The surface of Phi92_gp024 that this nanobody covers consists of a strand edge, a neighbouring helical face and the loops around them. The structures and binding changes described here are a computational model's predictions, not measurements.

The target sequence is MYKLYKGKDKFTGNTSGFYVTPRGVAVFDWIPGTPDREMISLVKLSEQEYTYGDITTFYSRAENPKLIAEWE

The starting nanobody is EVQLVESGGGLVQPGGSLRLSCAASGSGFDIVVSAWYRQAPGKGRELVAGINAGGSTHYADSVKGRFTISRDNAKNTLYLQMNSLRPEDTAVYYCAFYVRRGGSYYLYTYWGQGTLVTVSS

In silico complex, binder last:
Amino acid sequence: MYKLYKGKDKFTGNTSGFYVTPRGVAVFDWIPGTPDREMISLVKLSEQEYTYGDITTFYSRAENPKLIAEWE
Amino acid sequence: EVQLVESGGGLVQPGGSLRLSCAASGSGFDIVVSAWYRQAPGKGRELVAGINAGGSTHYADSVKGRFTISRDNAKNTLYLQMNSLRPEDTAVYYCAFYVRRGGSYYLYTYWGQGTLVTVSS
């Protein structure tokens, strides 16, 4: 189960992507003006290159996260 | 500190070609994905093409078959070869690098200043 969220990062104050996977969570800037579809494509392109933190990072950093996409 | 410098923009007729370059300077970071974005007047910024560290690529539907993204890892330079240009490709083109520092799960985004591409007869 792979989920991409968009939300405010409580640490930075910026709009961020939170990519939640069985391996943990990766966090990245959500580029202003980028449609959801294009951010999903970038995540799929680069997910094998990500470093994953503990899932508690998602719970502690994400403010009001909105689910953008999910896949198996 | 990461600095990105674009070049190669200009005026070209429909059907023409341009090659954009984006040179990255700095050290102490890993580039996870590199991308070209564009912004037409009065429009939002949109993704054109991306390439990951392993060389896999993604293209927006509007540019597939006409544009080619590539990287020279030794020079930290990102390229966009644009062929068969159309008036609707007119925009300011930006390079963007998503980078990781120190093995972190957080990716920072760095942007170039933009280079103008105008396609007009």

CDR3 pairs with the strand at target V27, CDR1 and CDR2 meet the helical face around target L45 and E49, and framework residues cover target I31 and L42. Residues are numbered sequentially along each chain and belong to the nanobody unless marked as the target's. Each variant is made from, and compared with, the best design so far, the incumbent.

The first variant combines A53T, R100K and T109S. A53 rests against target E49, R100 hydrogen-bonds to that residue's backbone, and T109 touches target I31 while its backbone bonds to target D29. The predicted effect on binding is a large improvement, and all three mutations are carried forward. Each new side chain adds a hydrogen bond: T53 to target E49, K100 to target T51 and S109 to target D29. Better polar pairing probably explains the gain, although no single mutation can be credited.

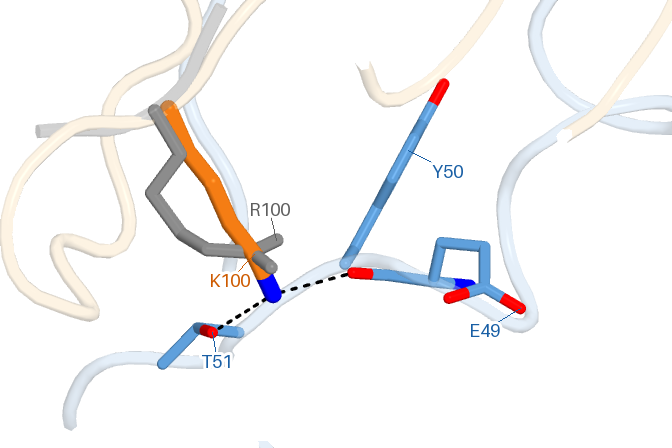
R100K beside target E49, Y50 and T51, with the old side chain gray, the new one orange and target residues blue. Here and below, any dashes link polar atoms that lie close in one sampled model; some don't hold up in repeat predictions, and the text doesn't count them.

I51L, G103S and Y106N alter two marginal positions and a tyrosine that lies against target V27, D29 and R61, bonding to the aspartate. This variant will presumably bind much more weakly than the incumbent. N106 bonds to target R61 but gives up the ring's packing, and Y105 loses its own bond to that arginine, losses that plausibly account for the decline.

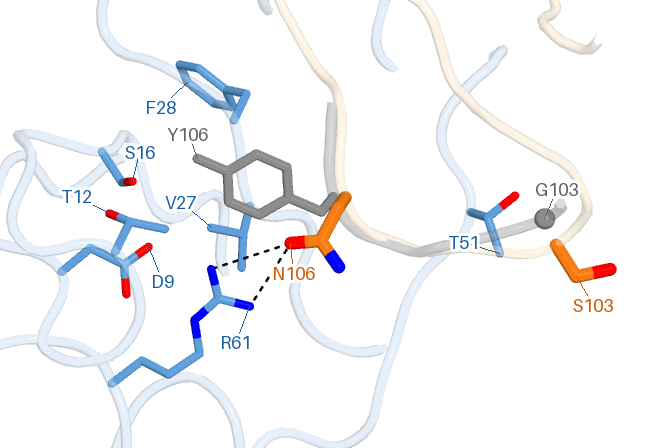
Y106N and G103S, with target V27, F28, T51 and R61.

G50Y and S56D change residues that only graze target L45, while Y98F alters a ring that sits among target F28, I31, M39 and L42 and bonds to the backbone of target D29. Introducing them brings a steep decline in computed binding, with no reliable pose. Phenylalanine lacks the bonding hydroxyl, but crowding by a tyrosine in place of glycine could also be responsible.

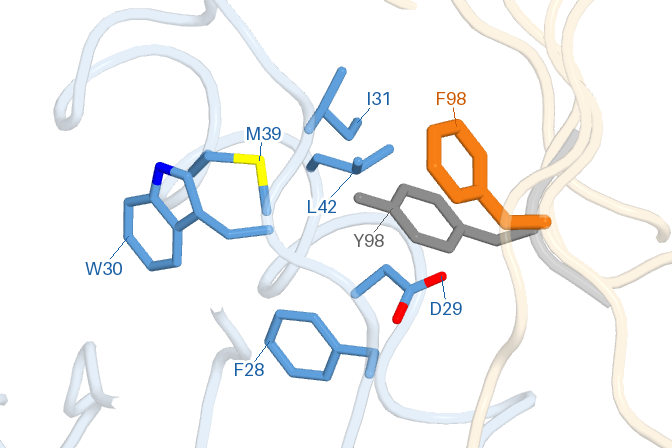
Y98F among target F28, D29, I31, M39 and L42.

In G103M, L107Y and Y108R, the only well-engaged residue replaced is L107, which pairs with the target strand and contacts target F28 and Y50. Modelled affinity decreases sharply. Y107 keeps the pairing and bonds to target T51, but K100 loses its bonds to target E49 and T51, suggesting that the larger ring competes with the lysine.

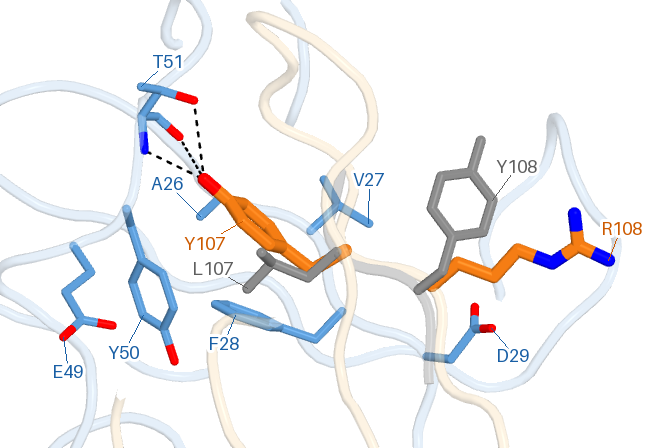
L107Y and Y108R, with target F28, D29, Y50 and T51.

K100N replaces that lysine, while S104T and Y108V change residues on the fringe of target T51 and D29. The expected effect, judged against the incumbent, is a large reduction in binding. No dependable complex emerges to show why, though asparagine may be too short to bridge target E49 and T51.

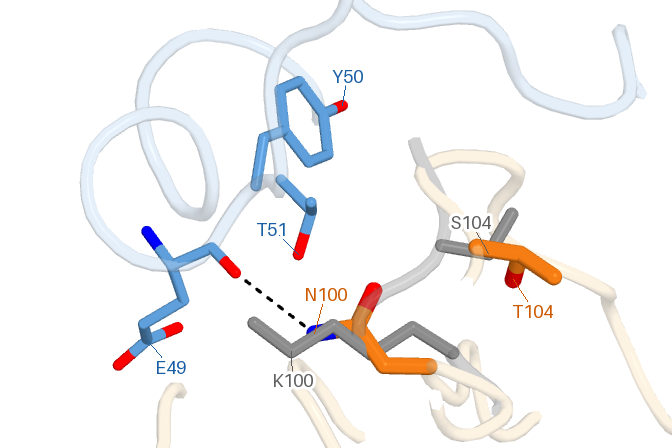
K100N and S104T near target E49, Y50 and T51.

Y105Q alone replaces a ring that lies against target V27, Y52, G53 and T57 and bonds to target R61. The variant is expected to show far weaker binding than the incumbent. Glutamine finds hydrogen bonds to target V25 and T57, but most of the packing and the backbone pairing with target V27 disappear. New polar contacts apparently cannot replace the aromatic surface.

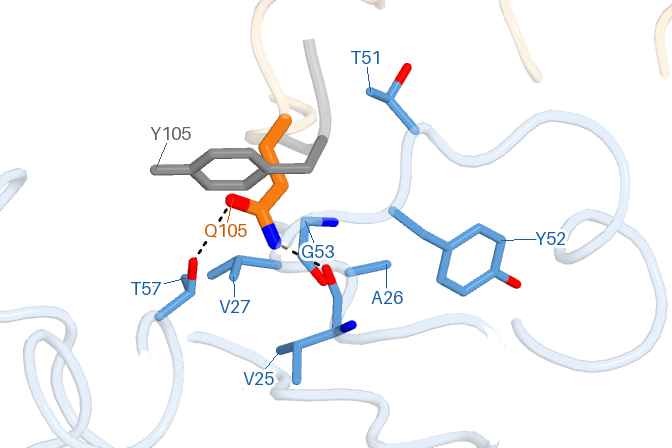
Y105Q with target V25, V27, Y52, G53 and T57.

V32K, Y98E and K100L replace a valine touching target E49 and Y50, the tyrosine beside target F28 and M39, and the lysine bonded to target E49 and T51. Together they produce a severe drop in predicted binding and no credible pose. Placing a carboxylate in a nonpolar hollow is one likely cost, and losing the lysine's bonds is another.

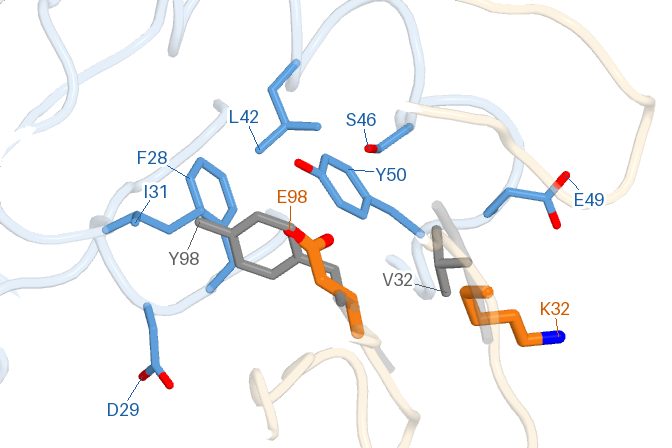
Y98E and V32K, with target F28, I31, L42, E49 and Y50.

Y105N puts a shorter amide in place of the ring that spans target V27, Y52, G53 and T57. Computed affinity falls steeply. Asparagine retains the backbone pairing and contact with target Y52 and G53, but loses the bond to target R61 and the packing against target V27 and T57. Since both amides fare badly, the tyrosine side chain itself seems to matter.

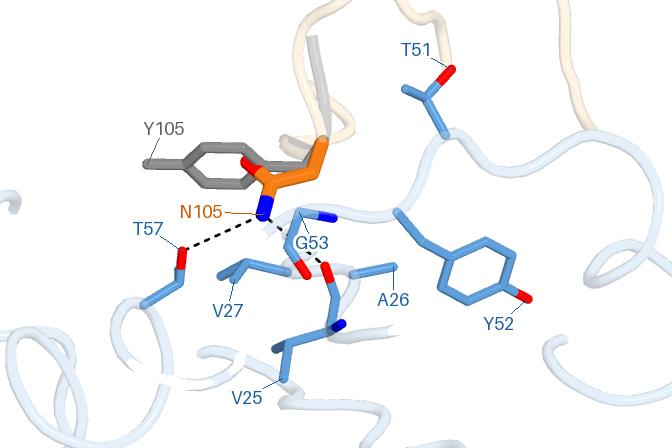
Y105N with target V25, V27, Y52, G53 and T57.

N52D, Y108N and S109P affect an asparagine bonded to the backbone of target L45, a peripheral tyrosine, and a serine that holds target D29 through both backbone and side chain. Their modelled effect is a large reduction in binding, and the pose is uncertain. Proline has neither an amide hydrogen nor a hydroxyl, and aspartate lacks asparagine's donor group, so lost hydrogen bonds are a reasonable explanation.

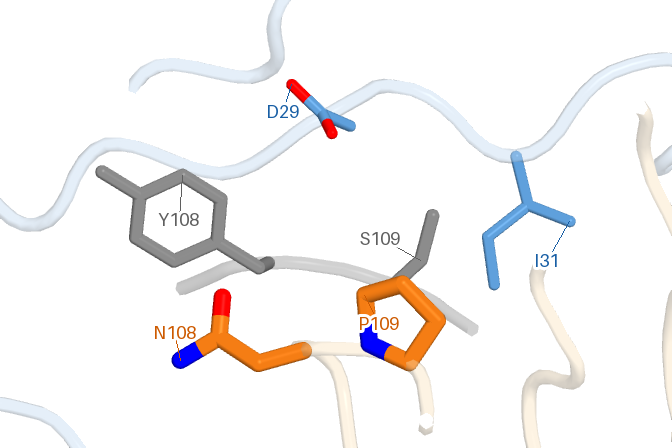
S109P and Y108N beside target D29 and I31.

I51P and S104N change residues with little target contact, while Y106F removes the hydroxyl from the tyrosine bonded to target D29. This variant will presumably bind far less well than the incumbent. Without a trustworthy pose, the loss of that bond cannot be separated from possible distortion of CDR2 by proline.

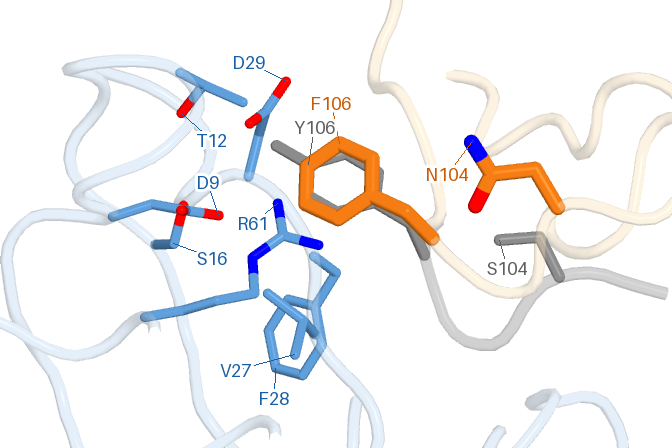
Y106F and S104N, with target T12, V27, D29 and R61.

N52F, Y98H and L107A alter, respectively, contacts with target L45, the hollow around target I31 and M39, and target F28 and Y50. Making all three yields a major decline in predicted binding, with no settled pose. The smaller residues at 98 and 107 may leave nonpolar surface uncovered, and phenylalanine cannot reproduce the asparagine's hydrogen bond.

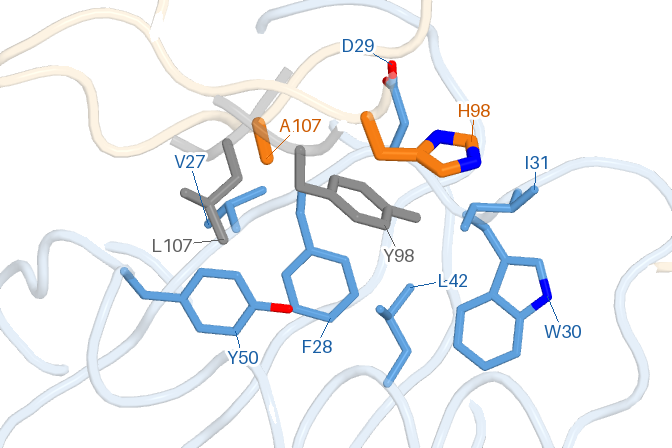
Y98H and L107A, with target F28, I31, L42 and Y50.

A35F enlarges a CDR1 residue that scarcely reaches target L42. Predicted affinity increases, and the variant becomes the incumbent. The phenyl ring lies against target I31 and L42, while Y37 loses contact with the isoleucine. The new ring probably fills a hydrophobic space that alanine leaves open.

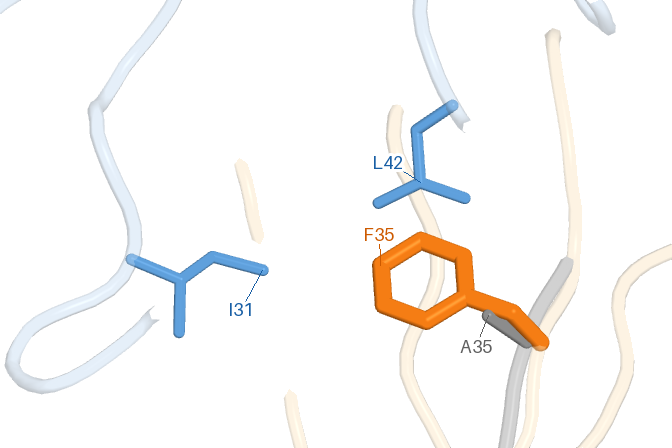
A35F beside target I31 and L42.

I51V and T57I change residues at the margin of target L45, and Y106D replaces the ring now touching target T12, V27, D29 and R61. The computed effect against the new incumbent is a large reduction in binding. D106 forms a salt bridge with target R61 and still touches target V27, but this seems poor compensation for the lost packing and the bond to target D29, whose charge may also repel it.

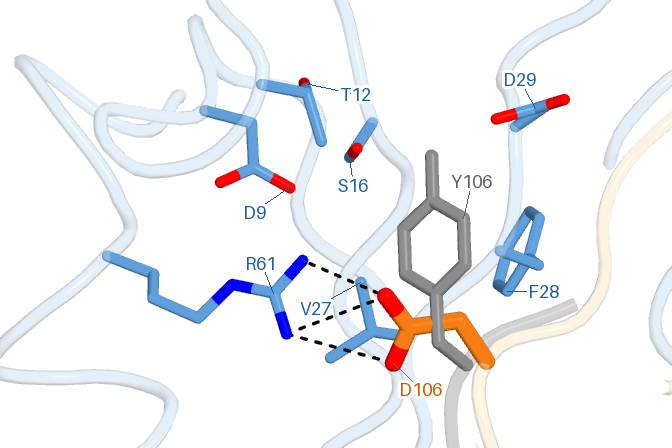
Y106D with target T12, V27, D29 and R61.

F35A, Y98L and Y105W exchange the rings that contact target L42, M39 and Y52, respectively. The variant is predicted to bind much more weakly. A35 withdraws from target I31 and L42, L98 no longer reaches target F28 or M39, and W105 touches only target T51. All three sites lose packing, so each may contribute.

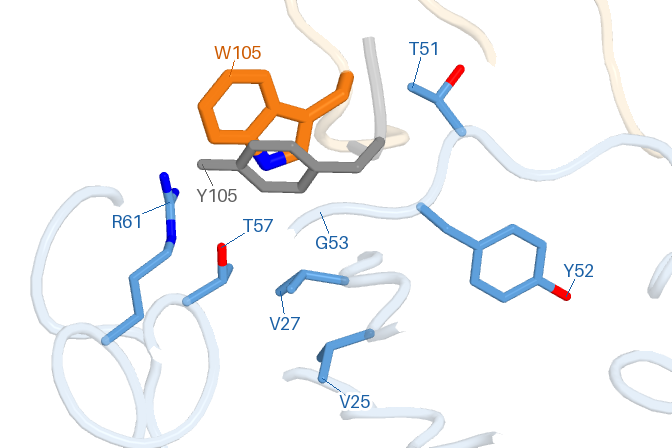
Y105W with target V27, T51, Y52, T57 and R61.

N52G alone removes the side chain that rests on target L45 and bonds to its backbone. Introducing it gives a decline in modelled binding. Glycine hardly reaches that leucine, which suggests that the asparagine's contacts are useful in this background.

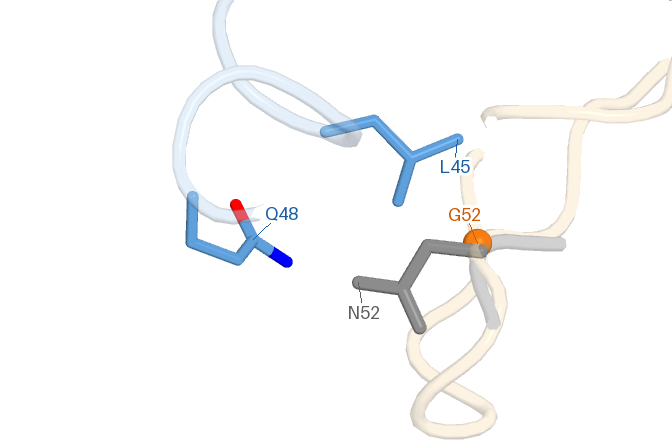
N52G near target L45 and Q48.

V32I, N52H and Y106F change the valine against target Y50, the asparagine bonded to target L45, and the tyrosine that touches target T12, V27 and R61 and bonds to target D29. Expected affinity decreases greatly, and the model cannot place the nanobody reliably, so no contacts explain the result. Both variants containing Y106F fare poorly, which hints that the hydroxyl matters, although each carries other mutations.

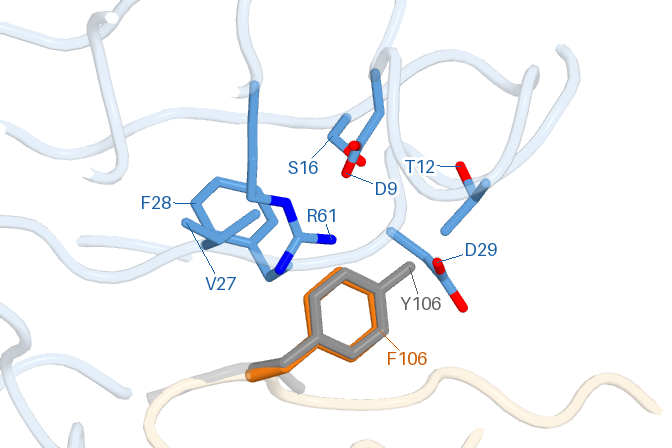
Y106F with target T12, V27, D29 and R61.

N52G next appears with T57V, at the edge of target L45, and Y98W, which replaces the tyrosine against target F28, D29, I31 and M39. The computed effect on binding, judged against the incumbent, is an improvement, and all three mutations are kept. W98 preserves the bond to the backbone of target D29 and reaches target V43. Elsewhere, Y37 regains target I31 and bonds to target T34, and the V32 backbone bonds to target S46, although T53 loses its bond to target E49. Because N52G alone is unfavorable, better filling of the hollow by tryptophan is an attractive explanation, but no variant isolates it, and glycine might help the neighbouring loops resettle.

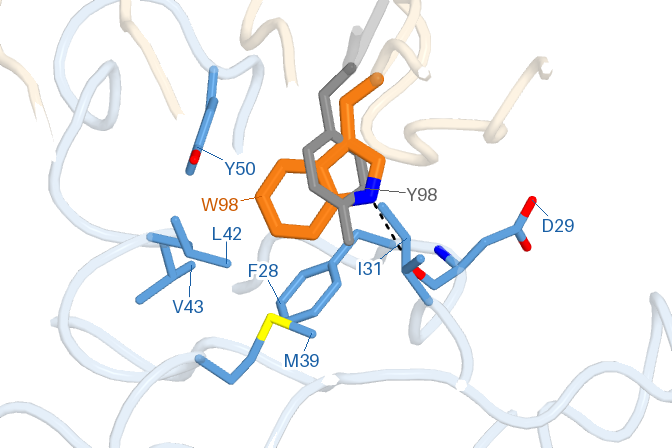
Y98W among target F28, D29, I31, M39 and V43.

This variant is the best design overall and is predicted to bind far better than the start. It carries A35F, N52G, A53T, T57V, Y98W, R100K and T109S.

Its sequence is EVQLVESGGGLVQPGGSLRLSCAASGSGFDIVVSFWYRQAPGKGRELVAGIGTGGSVHYADSVKGRFTISRDNAKNTLYLQMNSLRPEDTAVYYCAFWVKRGGSYYLYSYWGQGTLVTVSS

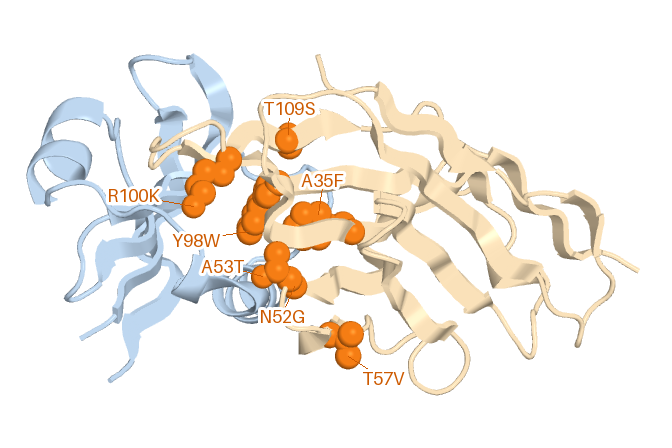
The whole final complex, with the target pale blue, the nanobody pale orange and the side chains that differ from the start as orange spheres.

Against this target, the predictions favor a CDR3 that pairs its backbone with the strand at target V27 and D29, with tyrosines at 105 and 106 supplying both packing and hydrogen bonds, and leucine at 107 against target F28 and Y50. The nonpolar hollow around target F28, I31, M39 and V43 appears to suit a large aromatic residue at 98 that can also donate a hydrogen bond, while phenylalanine at 35 covers target I31 and L42 and is the only gain traced to a single mutation. At the polar rim, the favored designs have lysine at 100 for target E49 and T51 and serine at 109 for target D29.

The predictions argue most directly against exchanging Y105 for an amide, even one that makes new hydrogen bonds, and against removing the side chain at 52 without accompanying changes. On the less specific evidence of combined mutations, they also disfavor replacing Y106, putting a smaller or charged residue at 98, enlarging or trimming L107, and giving up the hydrogen bonds at 100 or 109.